Designing a minibinder for a BON domain-containing protein

The starting design is a 90-residue minibinder that lays one strand along the edge of a target strand, with a helix resting alongside. Its target is a BON domain-containing protein from Pseudomonadota. All structures and outcomes here are computed predictions, and none comes from an assay.

Target sequence: MIKAEVSDDQVTENVKTALLLDEKIKDFDIAAVTLKGDVRLTGFVDTQSRIDYVTKLVRNADGIHSIHDELSINKVN

Starting design: LNASLILGNLLIYLKDNSLVIKAGGVTVIISGYTEDMVEHIIRNIRESFEELGKREVRYRIFDEKLNKWFKVIIRRDPNTGEFSVSVREV

Predicted structure:
């Protein structure tokens, strides 16, 4: 049977929900928006490992072909 | 008509349903892209380097033919202005 098309809005909502529910990510202010299957991630995290974790979580969402990683590592004041 | 980015030694364009990224003697080719998808990606990369003055753009890109994800990092050397690109499977 035909695979369902996933809209940019639905991809964005699925990504946002996944980020809000994940215990390791929910306390970081991460924004996601999707256009043409490209998910743009912005916000601040603590480590590169956190960035890698977030992007692996995001790539599992249906309808994504690329992730533009604009996450920043929040430096100690 | 066809989406392309030329920024110094950085070239990004669509060829035969593949996203092509070239810089510093390195060529990255990722399969499964349409002109609309590449145009959007190019717009983001141009904005990052030209509008926002960033020195690095990080992408994770799915290759439909290989069924694999790749991390692609495009960097601009702050001293020379030269672009480089690296790619690894993730």
């Amino acid at each position: 049977m035909i695979k369902a098309e996933v809209s940019d809005d639905q991809v964005t909502e699925n990504v946002k929900t996944a980020l809000l529910l994940d215990e390791k990510i929910k306390d970081f202010d991460i924004a996601a928006v999707t256009l043409k299957g490209d998910v743009r991630l912005t916000g601040f995290v603590d480590t590169q490992s956190r960035i890698d974790y977030v992007t692996k979580l995001v790539r599992n969402a249906d309808g994504i072909h690329s992730i533009h990683d604009e996450l920043s590592i929040n430096k100690v004041n | 008509l066809n989406a392309s980015l030329i920024l110094g030694n950085l070239l990004i364009y669509l060829k035969d349903n593949s996203l092509v990224i070239k810089a510093g003697g390195v060529t990255v080719i990722i399969s499964g892209y349409t002109e609309d998808m590449v145009e959007h990606i190019i717009r983001n990369i141009r904005e990052s380097f030209e509008e926002l003055g960033k020195r690095e753009v990080r992408y994770r890109i799915f290759d439909e033919k290989l069924n694999k994800w790749f991390k692609v990092i495009i960097r601009r050397d702050p001293n020379t202005g030269e672009f480089s690109v690296s790619v690894r499977e993730v």

The binder's R58, R60 and F62, in strand 5, form backbone hydrogen bonds with the target's D69, I67 and H65, respectively. From helix 1, the binder's D36 and E47 form salt bridges with the target's K36 and R40. The binder's W69, in strand 6, lies against the target's R59 and residues 64 to 67. Each variant is made from the best design so far and compared with it.

1. The first variant changes Y to T at position 33 and Y to S at position 59. The binder's Y33, in a loop, packs against the target's H65 and hydrogen-bonds to its backbone. Y59, in strand 5, hydrogen-bonds to the target's D38 and packs against D38, S66, I67 and H68. Predicted affinity is far lower, and both mutations are dropped. The complex can no longer be modelled with confidence. Losing two aromatic rings probably removes too much contact surface, though their shares cannot be separated.

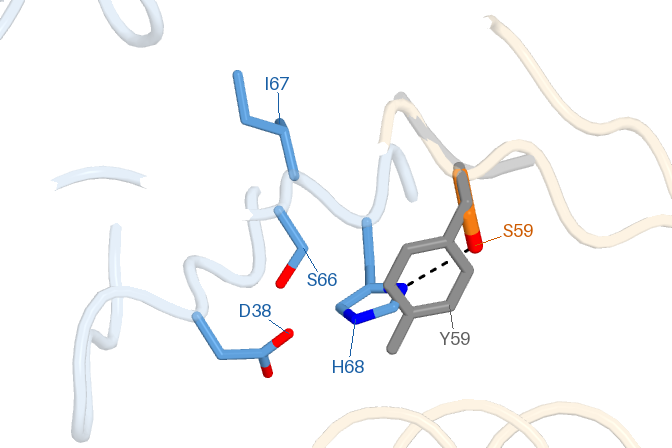
Y to S at binder position 59, with the old side chain in gray, the new one in orange and the target's D38, S66, I67 and H68 in blue. These views use one predicted model apiece and draw its polar contacts as dashes; the description keeps to bonds found in a majority of the models.

2. Next come D to S at position 36, where the aspartate pairs with the target's K36, and Y to F at position 59, which removes the hydroxyl that bonds to the target's D38. The variant is discarded with much lower predicted affinity. S36 hardly reaches the lysine, and F59 keeps only the packing against the target's H68. New contacts from the binder's I41 and S48 evidently do not compensate. Either lost polar interaction could contribute.

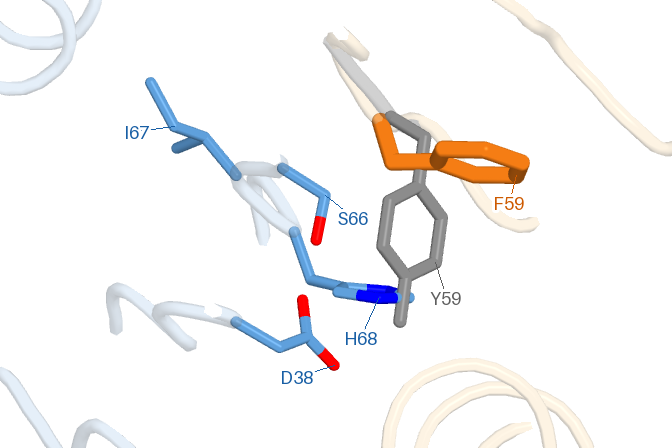
Y to F at binder position 59, beside the target's D38, S66, I67 and H68.

3. This variant changes S to D at position 48 and V to D at position 90. The binder's S48, in helix 1, only grazes the target's H68 and E70, while the terminal V90 hydrogen-bonds through its backbone to the target's R59. Predicted affinity is higher, and this becomes the best design so far. D48 hydrogen-bonds to H68, despite lying near the negative E70, and D90 adds a salt bridge to R59. Either new interaction could account for the gain.

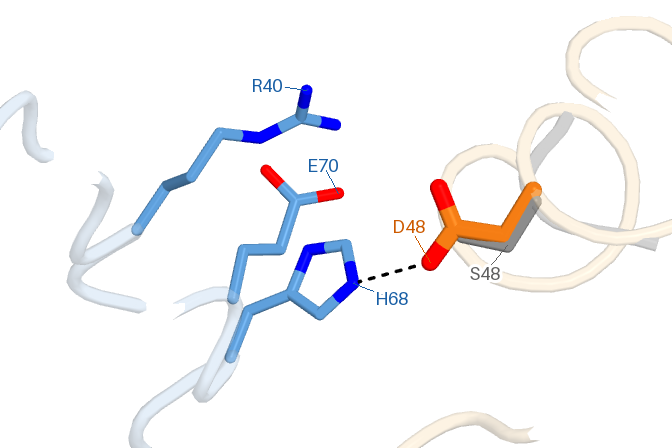
S to D at binder position 48, near the target's R40, H68 and E70.

4. The mutation is K to R at position 54, a loop site where lysine forms a salt bridge with the target's E70. Predicted affinity is about the same, so lysine stays. Arginine makes the same bridge, suggesting that either long, positive side chain serves.

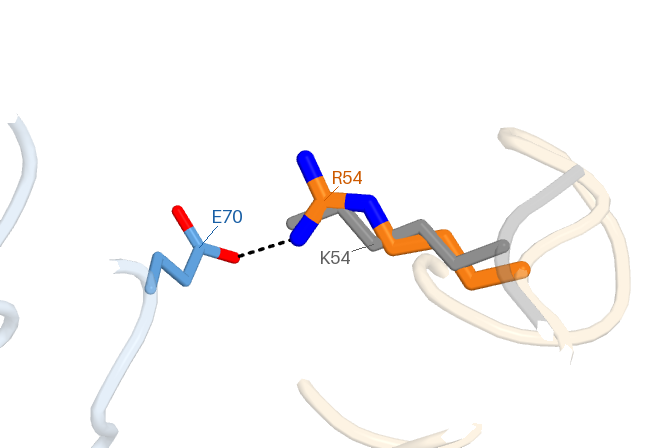
K to R at binder position 54, with the target's E70.

5. R changes to I at position 58. Besides pairing its backbone with the target's D69, the arginine packs against that residue, forms a salt bridge with it and hydrogen-bonds to the backbone of D69 and L71. There is little change in predicted affinity, and R58 is retained. Isoleucine keeps just the backbone pairing and the packing. Its branched shape suits a strand, which may offset the lost polar contacts.

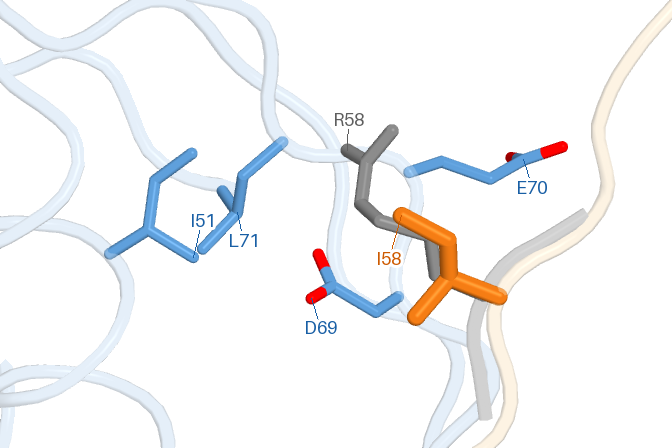
R to I at binder position 58, near the target's I51, D69, E70 and L71.

6. Two mutations come together, N to H at position 44 and F to V at position 62. In the best design so far, N44 of helix 1 hydrogen-bonds to the target's D38 and R40 and packs against H68. F62 packs against the target's H65 and pairs with its backbone. Predicted affinity is much lower, and neither is kept. V62 preserves both contacts, but H44 makes little contact, and the bonds from the binder's E47 to R40 and Y59 to D38 disappear. The bulkier histidine may disrupt this polar cluster, although valine could also carry a cost.

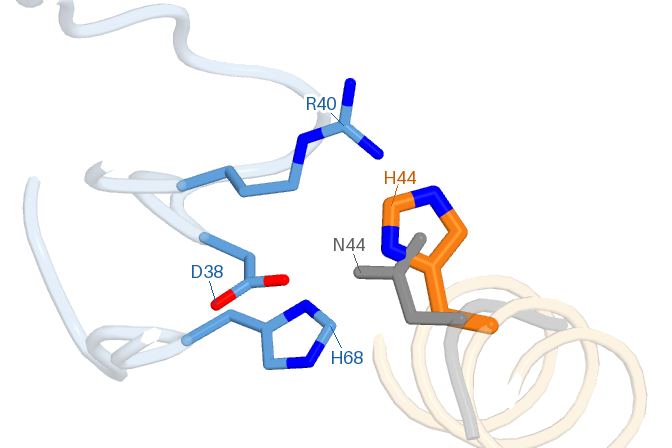
N to H at binder position 44, beside the target's D38, R40 and H68.

7. Y changes to D at position 59, replacing the ring that spans the target's D38 and S66 to H68. On its own, this mutation gives far lower predicted affinity and is rejected. Aspartate hydrogen-bonds to and packs against H68 but loses the other partners. It is probably too short to fill the space, and its negative charge is a poor match for the target's D38.

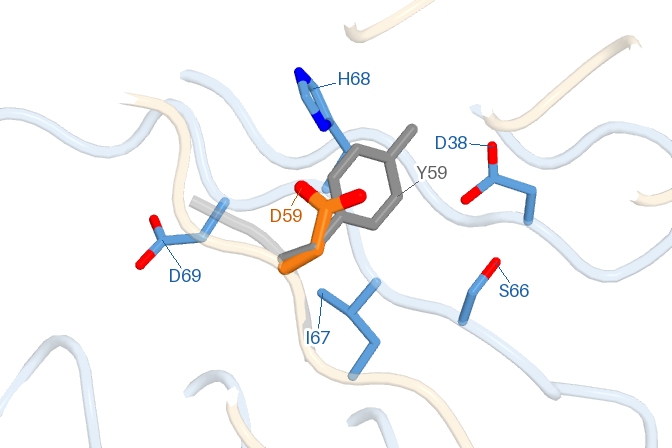
Y to D at binder position 59, with the target's D38 and S66 to D69.

8. The next mutation is D to N at position 48, where aspartate hydrogen-bonds to the target's H68 and sits close to E70. Predicted affinity is lower, so D48 remains. Asparagine makes only faint contact with either. Removing the charge should ease repulsion from E70, but here that apparently does not make up for the lost bond.

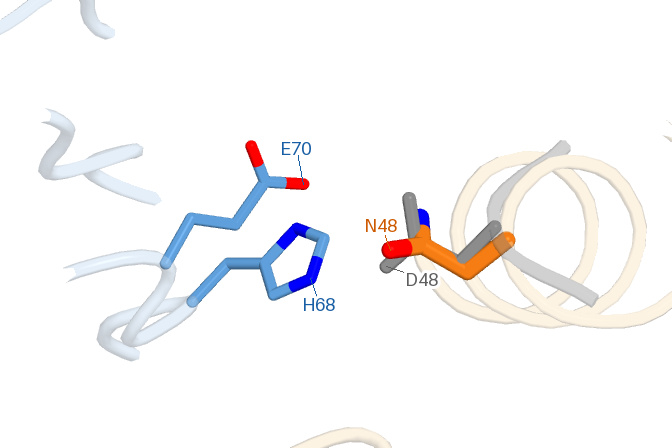
D to N at binder position 48, with the target's H68 and E70.

9. K changes to I at position 54, the binder's partner for the target's E70. The variant has lower predicted affinity and is set aside. Isoleucine scarcely meets the glutamate and cannot form a salt bridge. Together with the arginine variant, this suggests that positive charge and reach matter here.

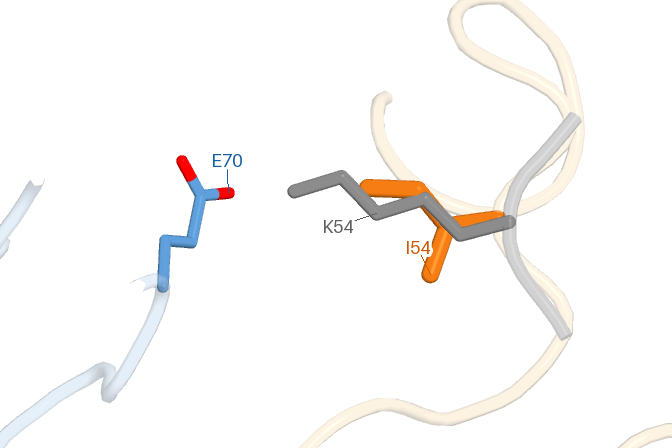
K to I at binder position 54, with the target's E70.

10. In helix 1, E changes to L at position 47, where glutamate forms a salt bridge with the target's R40. Predicted affinity is lower, and glutamate stays. Leucine finds no lasting contact, and the binder's Y59 also loses its hydrogen bond to the target's D38. A hydrophobic side chain seems poorly suited to this charged patch.

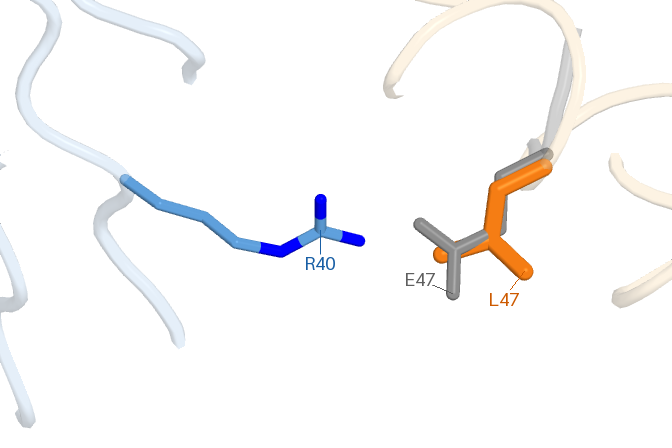
E to L at binder position 47, with the target's R40.

11. F changes to W at position 62, where the residue meets the target's H65 through both packing and backbone pairing. Predicted affinity is essentially unchanged, and F62 is retained. Tryptophan makes the same contacts, so its larger ring appears to fit without adding anything useful.

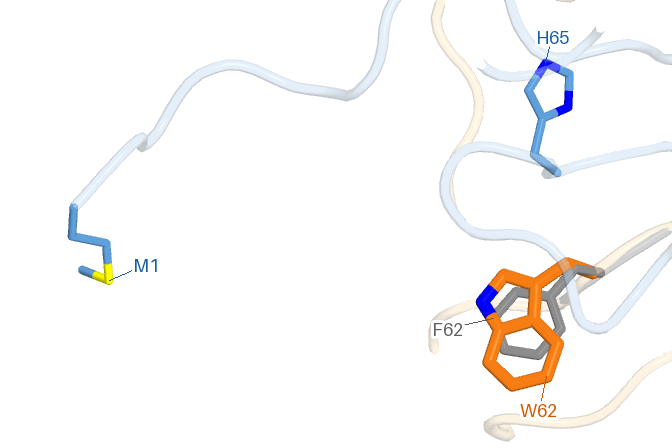
F to W at binder position 62, near the target's M1 and H65.

12. This variant combines K to S at position 54 with Y to L at position 59. The lysine pairs with the target's E70, and the tyrosine covers the target's D38 and S66 to H68. With far lower predicted affinity, the pair is dropped. S54 has no stable partner, and L59 packs only against H68. Both losses plausibly contribute, and leucine's hydrophobicity does not restore the tyrosine's contacts.

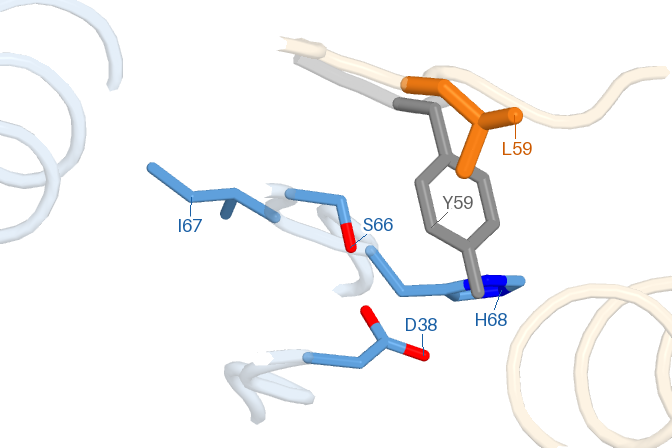
Y to L at binder position 59, beside the target's D38, S66, I67 and H68.

13. The mutations are D to A at position 48, which bonds to the target's H68, and F to L at position 62, which lies against the target's H65. Predicted affinity holds about level, and neither is adopted. L62 keeps the packing and backbone bond, while A48 makes no sustained contact. The bond to H68 therefore seems dispensable in this combination. The contacts do not explain why alanine is tolerated when asparagine is not, though leucine could be masking a loss.

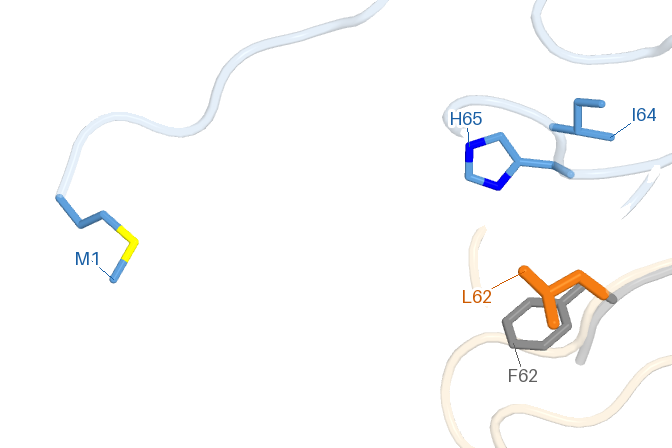
F to L at binder position 62, near the target's M1, I64 and H65.

14. R changes to K at position 58, and E to F at position 64. The arginine engages the target's D69 and L71, whereas the glutamate, in a loop, has no regular partner. Predicted affinity is lower, and both are discarded. K58 keeps only backbone pairing and packing with D69, F64 packs against the target's H65, and the binder's N44 loses its bond to the target's D38. Isoleucine gives up the same contacts at position 58 without penalty, so those losses alone are an unlikely explanation.

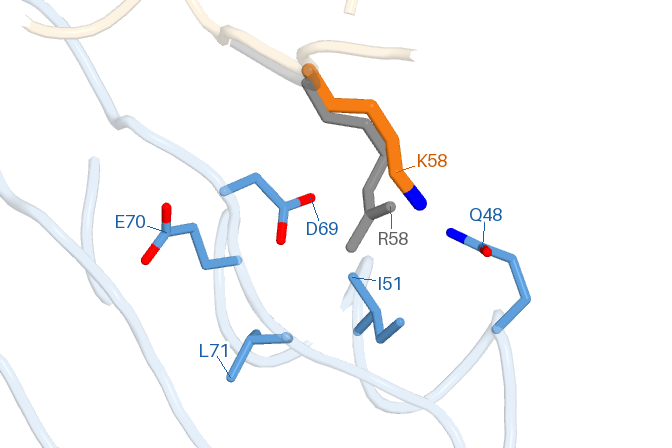
R to K at binder position 58, with the target's Q48, I51, D69, E70 and L71.

15. Next are Y to R at position 59, over the target's D38 and S66 to H68, and D to V at position 90, where aspartate pairs with the target's R59. The result is much lower predicted affinity, and nothing is carried forward. The new arginine contacts only H68, and V90 barely reaches its partner. The bonds from the binder's N44 to the target's D38 and from E47 to the target's R40 also vanish. Earlier variants make tyrosine's removal the likelier cause, though it is not isolated here.

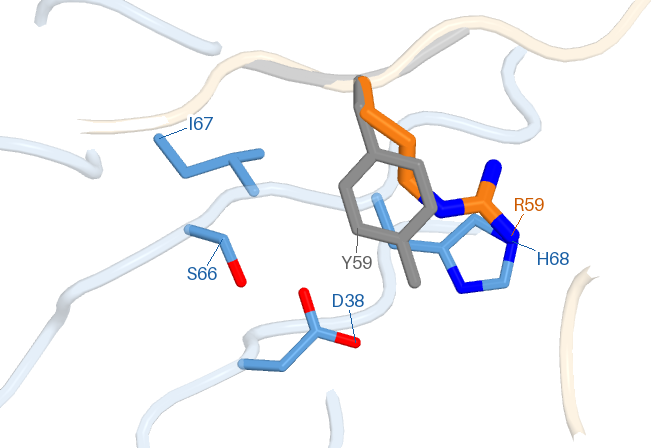
Y to R at binder position 59, beside the target's D38, S66, I67 and H68.

16. This variant has N to T at position 44 and E to F at position 64. The asparagine bonds to the target's D38 and R40 and packs against H68, while the glutamate makes no consistent contact. Predicted affinity is lower, leaving the best design so far in place. T44 keeps only the packing, the binder's E47 loses its bridge to R40, and F64 again lies against the target's H65. A weakened polar cluster may be responsible, but so may F64, since both variants containing it lose ground.

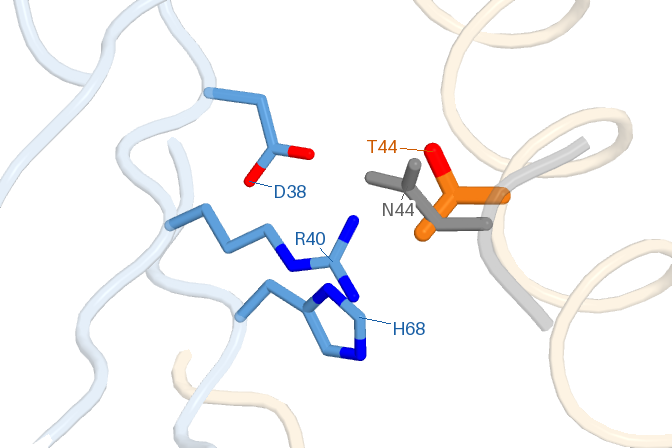
N to T at binder position 44, beside the target's D38, R40 and H68.

17. In strand 5, R changes to N at position 60. The arginine forms salt bridges with the target's D52 and D69, hydrogen-bonds to T55, packs against T55 and I67, and pairs with the I67 backbone. Predicted affinity is higher, making this the best design so far. N60 keeps the packing and backbone pairing and gains a hydrogen bond to the target's R59. A small, neutral side chain may sit more comfortably near that positive residue. The gain comes despite losing both salt bridges, along with the bonds from the binder's E47 to the target's R40 and from Y59 to the target's D38.

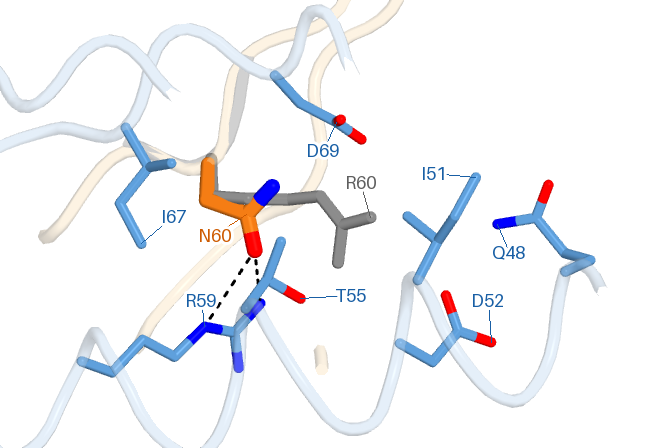
R to N at binder position 60, among the target's Q48, I51, D52, T55, R59, I67 and D69.

18. F changes to Y at position 70, and D to V at position 90. The binder's F70, in strand 6, has no persistent target contact, while D90 packs against the target's R59 and forms a salt bridge with it. The pair gives higher predicted affinity and joins the best design so far. V90 keeps the packing without the bridge, and Y70 still has no steady partner. These contacts do not explain the gain, and neither mutation can be credited alone.

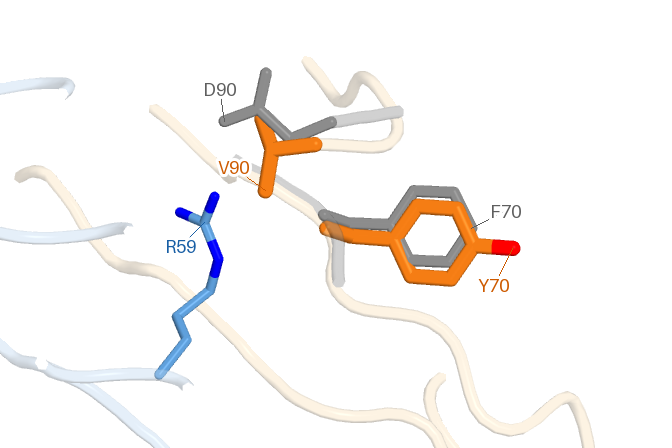
D to V at binder position 90 and F to Y at position 70, with the target's R59.

19. R changes to S at position 58, where arginine bonds to the target's D69 and L71. Predicted affinity is lower, so arginine stays. Serine keeps the backbone pairing and some packing with D69 but loses the side-chain bonds. Unlike isoleucine, it probably offers too little bulk or strand preference in return.

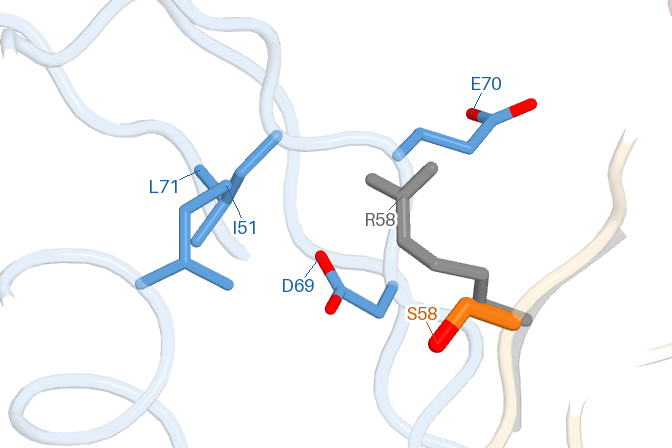
R to S at binder position 58, near the target's I51, D69, E70 and L71.

The best design overall is variant 18, with a confidently modelled interface and far higher predicted affinity than the start. It carries S to D at position 48, R to N at position 60 and F to Y at position 70. Position 90 is back to its original valine.

Final design: LNASLILGNLLIYLKDNSLVIKAGGVTVIISGYTEDMVEHIIRNIREDFEELGKREVRYNIFDEKLNKWYKVIIRRDPNTGEFSVSVREV

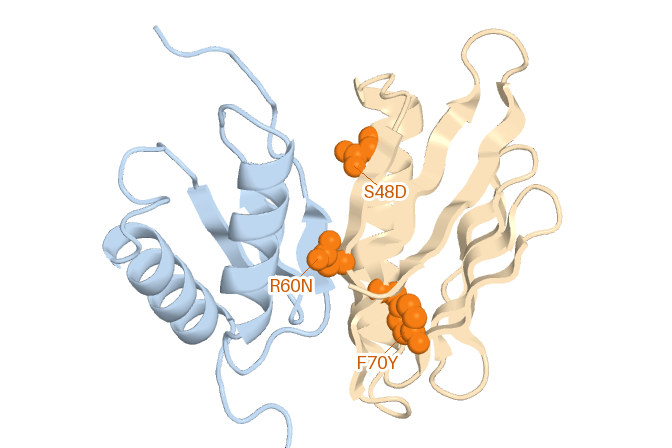
The final complex, with the target in pale blue, the binder in pale orange and the side chains that differ from the start as orange spheres.

The predictions favor a binder whose positions 58, 60 and 62 pair with the target's backbone at D69, I67 and H65. Tyrosine at binder position 59 is the clearest preference, since every variant replacing it has far lower predicted affinity, although only aspartate is tested alone. Its hydrogen bond to the target's D38 is absent from the final model, so its packing on I67 and H68 may matter more. Position 58 accepts arginine or isoleucine, position 60 does better with asparagine than arginine, and position 62 tolerates phenylalanine, tryptophan and apparently leucine.

Around that strand, the predictions favor lysine or arginine at binder position 54, facing the target's E70, and aspartate over asparagine at position 48, facing H68. They also support keeping the binder's N44 and E47 near the target's D38 and R40, even though their bonds there do not persist in the final model. The binder's Y33, D36 and W69 keep their contacts in the final design, but their individual worth is untested.

The changes to avoid are replacing Y59, putting isoleucine at position 54 or leucine at position 47, shrinking position 58 to serine and, less certainly, placing phenylalanine at position 64. Salt bridges need judging one at a time, because the one to the target's E70 appears useful while those from binder positions 60 and 90 are lost in variants with higher predicted affinity.